# An antibody Fv against the cystatin domain of histidine-rich glycoprotein

The binder covers a patch of β-strands, with neighbouring helices and loops, on the cystatin domain of human histidine-rich glycoprotein. This surface mixes hydrophobic side chains, charges and exposed backbone.

Target sequence: VSPTDCSAVEPEAEKALDLINKRRRDGYLFQLLRIADAHLDRVENTTVYYLVLDVQESDCSVLSRKYWNDCEPPDSRRPSEIVIGQCKVIATRHSHESQDLRVIDFNCTTSSVSSALA

Starting Fv: VH: QVQLVQSGAEVKKPGASVKVSCKAFGYTYTLVFYHWVRQAPGQGLEWVGWILPKQGITNYAQKFQGRVTMTRDTSISTAYMELSRLRSDDTAVYYCAREKGISASEGGMAYWGQGTMVTVSS VL: DIQMTQSPSSVSASVGDRVTIACRASQSINKHLNWYQQRPGKAPQLLIYAASNLQSGVPSRFSGSGSGTDFTLTINSLQPEDFATYYCQQSYSLKTTFGGGTKLEIK

All structures here are predicted, and the binding outcomes are computed from their interfaces rather than measured. Numbering is sequential along each chain. Binder residues carry HC (heavy chain) or LC (light chain), and all others belong to the target. Each trial mutates the parent sequence, meaning the best design so far, which is replaced only when a variant improves on it.

## The strand from Leu33 to Ala36 and its surroundings

Does HC Phe33→Met + HC Ala104→Glu leave predicted binding better or worse?

Far worse. In the parent, HC Phe33 rests on Leu33 and Arg34, while HC Ala104 touches Arg34 and Ala36 and forms a backbone hydrogen bond with Ile35. The variant has no reliable docking position, so neither mutation can be singled out.

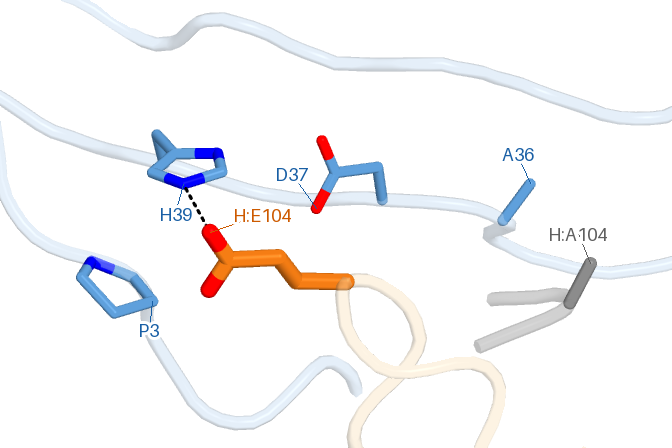
HC Ala104→Glu near target Pro3, Ala36, Asp37 and His39, with the parent overlaid on the new pose (old side chain gray, new orange, target residues blue). The close-ups each come from a single predicted structure, whose polar contacts are dashed; a bond that most other predictions lack is treated as absent in the text.

What would you expect from HC Gln55→Asn + HC Ile102→Ala?

Expect weaker binding. HC Asn55 bonds to the backbone of Leu32 instead of Asn69. HC Ala102 keeps its backbone bond to Ile35 but loses the isoleucine's packing against Glu10 and Ile35, a plausible cost that this trial does not isolate.

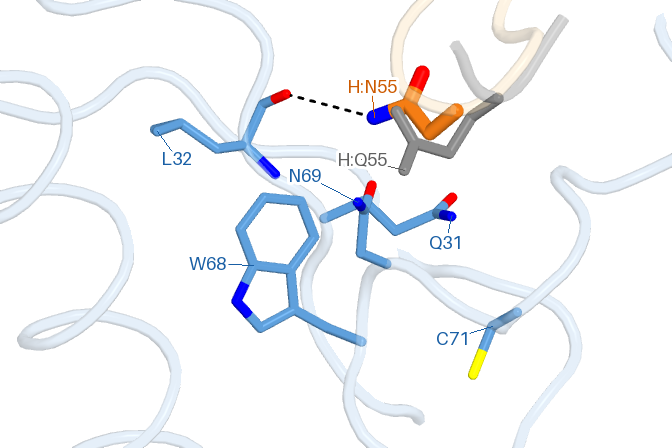
HC Gln55→Asn with target Leu32, Asn69 and their neighbours.

Is predicted binding stronger or weaker with HC Phe33→Gly + LC Ser93→Glu?

Much weaker, and the complex cannot be modelled confidently. Glycine removes the ring covering Leu33 and Arg34, whereas LC Ser93 only grazes Arg34. That makes the heavy-chain mutation the likelier cause.

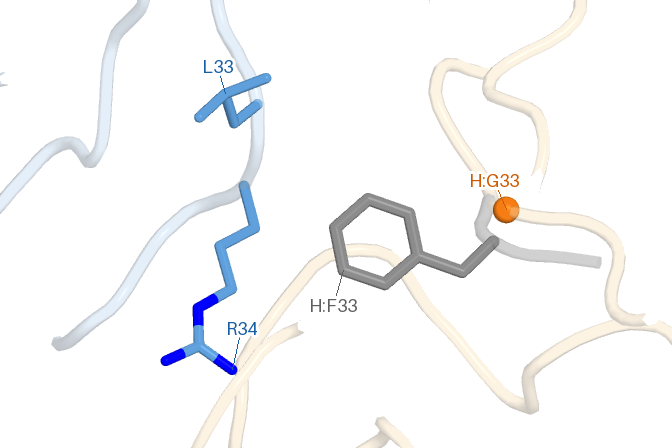
HC Phe33→Gly with target Leu33 and Arg34.

Does HC Phe33→Asp + LC Ser91→Trp compromise binding?

Yes, severely in the prediction, which finds no dependable pose. Aspartate brings charge to a hydrophobic contact, and tryptophan may crowd the spot where the LC Ser91 backbone bonds to Arg34. The repeated losses suggest that HC Phe33 matters, though it never changes alone.

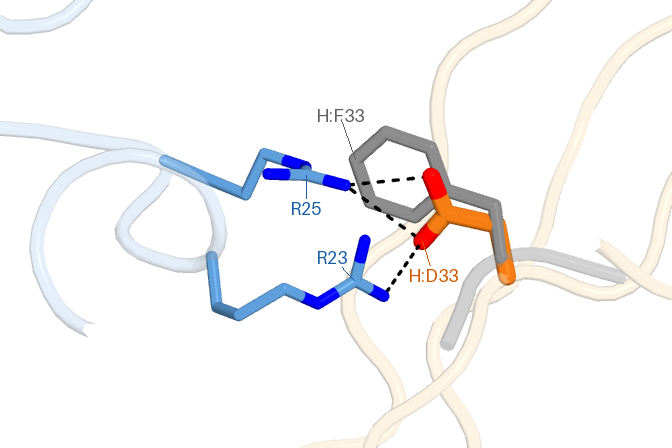
HC Phe33→Asp near target Arg23 and Arg25, with the parent overlaid on the new pose.

Does the HC Ala104→Lys + LC Tyr92→Asn variant bind more tightly than the parent sequence?

No, predicted binding is about as tight. HC Lys104 keeps the packing and the Ile35 backbone bond despite the like charge of nearby Arg34, and LC Asn92 keeps its backbone bond to Arg34. Reliance on main-chain atoms may explain this tolerance.

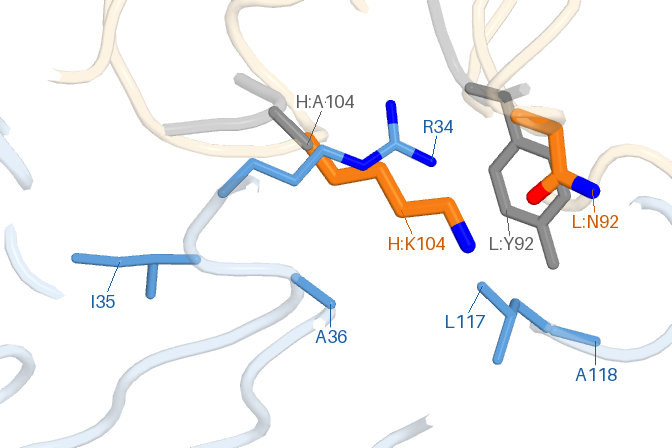
HC Ala104→Lys + LC Tyr92→Asn with target Arg34, Ile35 and Ala36.

## The acidic helix and the Asn69 region

Does HC Leu31→Arg make modelled binding better or worse?

Better, and this variant becomes the parent sequence. Leucine only brushes Glu10 and Glu14, while arginine forms salt bridges with them, lies against Trp68 and hydrogen-bonds to Asn69. A long, positive side chain appears to suit this acidic helix face.

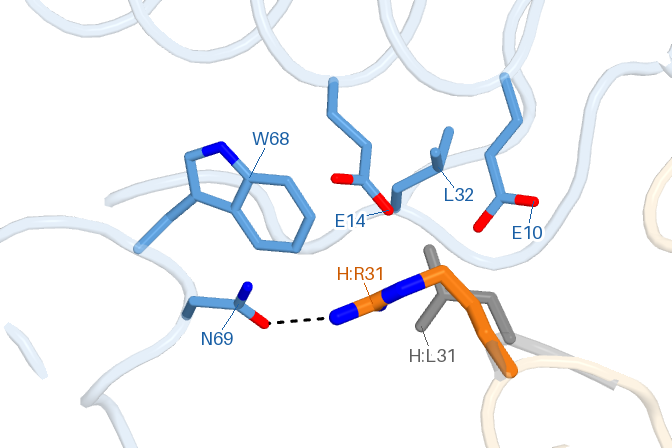
HC Leu31→Arg with target Glu10, Glu14, Trp68 and Asn69.

What should happen with HC Gln55→Leu + HC Ala104→Leu?

Expect roughly unchanged binding. HC Leu55 trades hydrogen bonds to the Asn69 and Cys71 backbone for packing against Gln31 and Asn69, possibly an even exchange. HC Leu104 preserves alanine's contacts, again suggesting room for a larger residue.

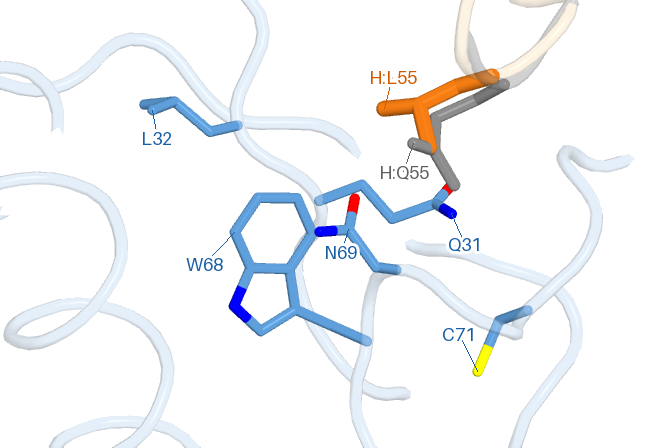
HC Gln55→Leu with target Gln31, Asn69 and Cys71.

## The patch around Cys6 and Ile35

Stronger or weaker: which describes predicted binding for HC Ser105→Trp + LC Ser93→Tyr?

Stronger, and both mutations are carried forward. HC Ser105 hardly reaches Cys6, but tryptophan covers Pro3 and Cys6 and hydrogen-bonds to Asp37. LC Tyr93 only skims Arg34 and Ala116, so the contacts point toward the tryptophan without proving it responsible.

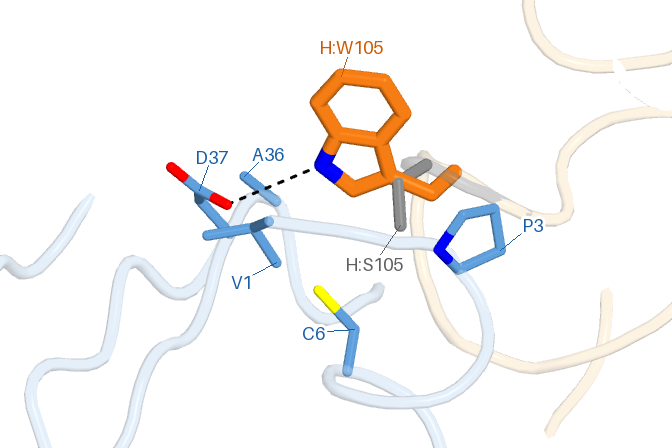
HC Ser105→Trp with target Pro3, Cys6 and Asp37.

Is binding compromised by HC Ala104→Ser + LC Tyr93→Ile?

Yes, predicted binding falls sharply, leaving no trustworthy pose. The parent's contacts do not explain this: HC Ala104, against Arg34 and Ala36, has tolerated larger replacements, and LC Tyr93 makes little contact.

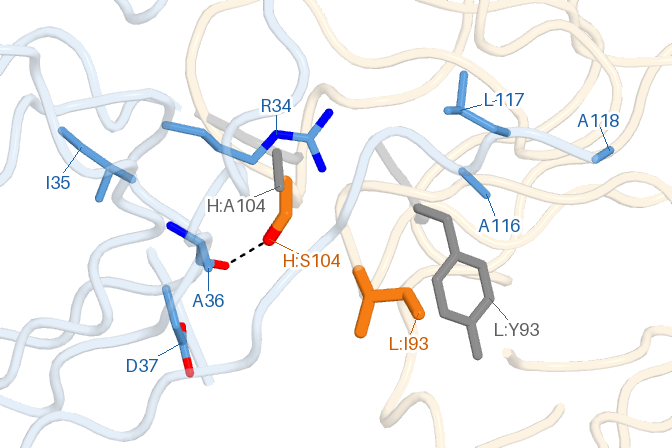
HC Ala104→Ser + LC Tyr93→Ile with target Arg34 to Asp37 and Ala116 to Ala118.

Does HC Gln55→Leu + HC Ser103→Phe give tighter binding than the parent sequence?

Yes, predicted binding is tighter, and both mutations join the parent sequence. HC Ser103 touches only Cys6, while phenylalanine also reaches the hydrophobic Val9 and Ile35. HC Leu55 gives up hydrogen bonds but stays against Gln31 and Asn69. Since that leucine was earlier part of a neutral pair, the ring is the likelier contributor.

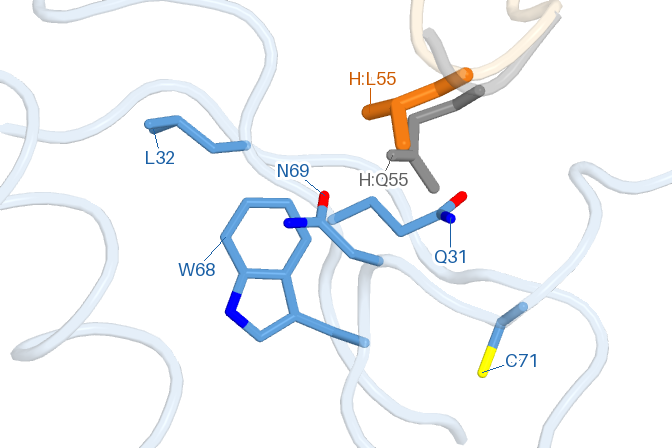
HC Gln55→Leu with target Gln31, Trp68, Asn69 and Cys71.

## The rims near Ser115 and Pro73

Is computed binding better or worse after LC Lys95→Leu?

Worse. Lysine just grazes Ser115, and leucine makes no lasting contact. Elsewhere, HC Arg31 loses its bonds to the Leu32 and Leu33 backbone while regaining one to Asn69. The local contacts offer no clear reason for the decline.

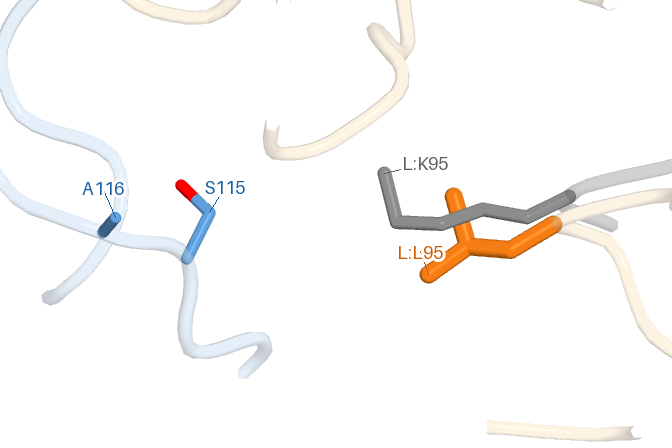
LC Lys95→Leu with target Ser115 and Ala116.

What would you expect if HC Ile57→Trp + LC Tyr92→Trp were applied?

Expect much weaker binding. HC Ile57 fits against Gln31, Leu33 and Pro73. Its replacement leaves Leu33 and spreads onto Gln56, Glu57, Ser58 and Pro74, while LC Trp92 keeps the Arg34 bond and adds Ser115. HC Trp105 also loses its packing against Asp37, so the added bulk may disturb the wider fit.

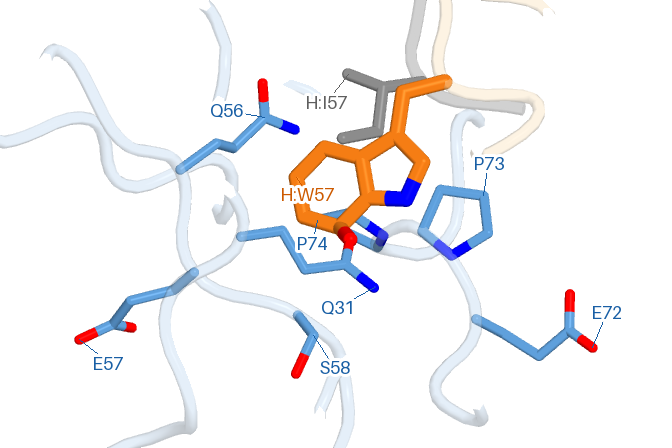
HC Ile57→Trp with target Gln31, Gln56, Glu57, Ser58, Pro73 and Pro74.

Would you call modelled binding stronger or weaker for HC Gly56→Leu + LC Tyr92→Glu?

Slightly weaker. HC Leu56, like glycine, scarcely meets Pro73. LC Glu92 retains the backbone bond to Arg34 but gains no salt bridge. Lost packing of HC Leu55 with Gln31 and of HC Ala104 with Arg34 may account for the dip.

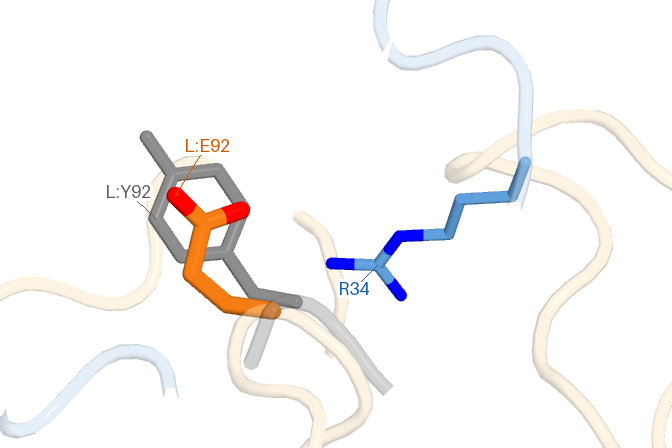
LC Tyr92→Glu with target Arg34.

Does LC Lys95→Tyr compromise binding?

No, predicted binding is about the same, so the parent sequence stays. A faint contact with Ser115 gives way to one with Ala116. Because tyrosine is tolerated, loss of charge alone is unlikely to explain the leucine result.

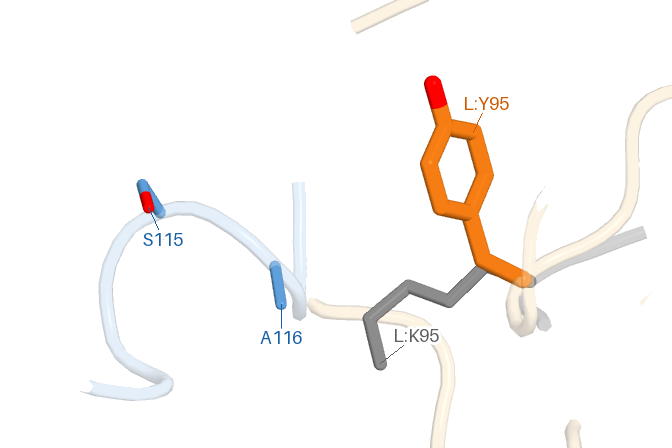
LC Lys95→Tyr with target Ser115 and Ala116.

## The Gln31 and Ile35 contacts

Does the HC Leu55→Gln + HC Ala104→Pro variant bind more tightly than the parent sequence?

No, it is predicted to bind far less tightly. HC Gln55 keeps contact with Asn69 but loses Gln31. HC Pro104 still touches Arg34 and Ala36, but the backbone bond to Ile35 disappears. Proline has no amide hydrogen to donate and glutamine served in earlier parents, so proline is the likelier cause.

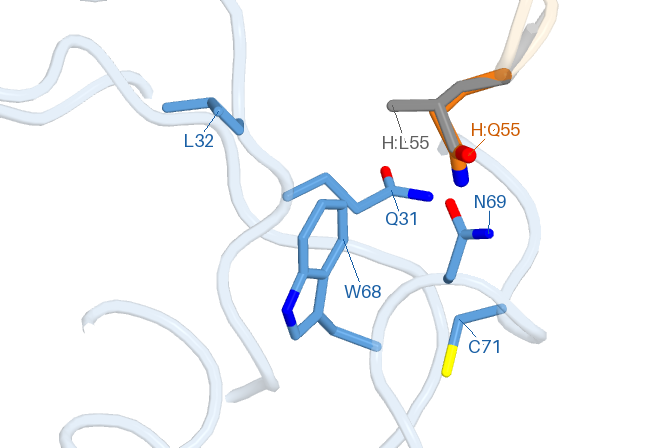
HC Leu55→Gln with target Gln31, Leu32 and Asn69.

## The interface as a whole

The best design carries HC Leu31→Arg + HC Gln55→Leu + HC Ser103→Phe + HC Ser105→Trp + LC Ser93→Tyr, and its predicted binding is far better than that of the starting Fv.

Final sequence: VH: QVQLVQSGAEVKKPGASVKVSCKAFGYTYTRVFYHWVRQAPGQGLEWVGWILPKLGITNYAQKFQGRVTMTRDTSISTAYMELSRLRSDDTAVYYCAREKGIFAWEGGMAYWGQGTMVTVSS VL: DIQMTQSPSSVSASVGDRVTIACRASQSINKHLNWYQQRPGKAPQLLIYAASNLQSGVPSRFSGSGSGTDFTLTINSLQPEDFATYYCQQSYYLKTTFGGGTKLEIK

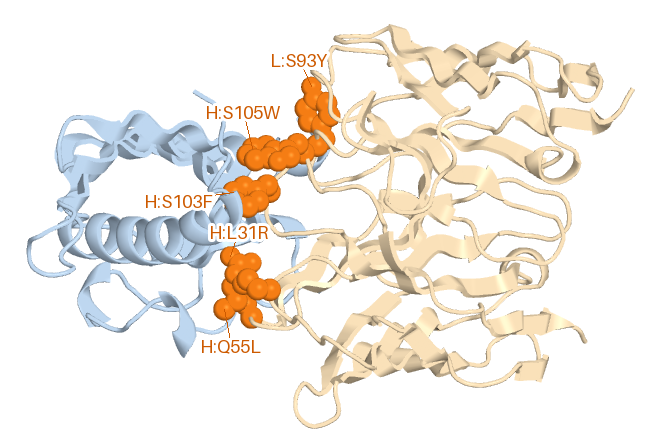
The final complex, with the target pale blue, the binder pale orange and the side chains that differ from the start as orange spheres.

The predictions favor a binder anchored on the target strand from Leu33 to Ala36. Aromatic HC Phe33 and aliphatic HC Ile57 and LC Leu94 cover its side chains. HC Ile102 and HC Ala104 pair with the Ile35 backbone, while the backbones of LC Ser91 and LC Tyr92 hold Arg34.

Around that core, they favor a long, positive residue at HC 31 facing the acidic helix, the only gain traced to a single mutation. Paired mutations also support aromatics at HC 103 and HC 105 near Cys6, Val9 and Asp37, with leucine acceptable at HC 55 and tyrosine at LC 93.

The predictions argue against leucine at LC 95. On evidence from pairs, they also discourage replacing HC Phe33, trimming HC Ile102, placing proline at HC 104, putting tryptophan at both HC 57 and LC 92, or combining HC Ser104 with LC Ile93.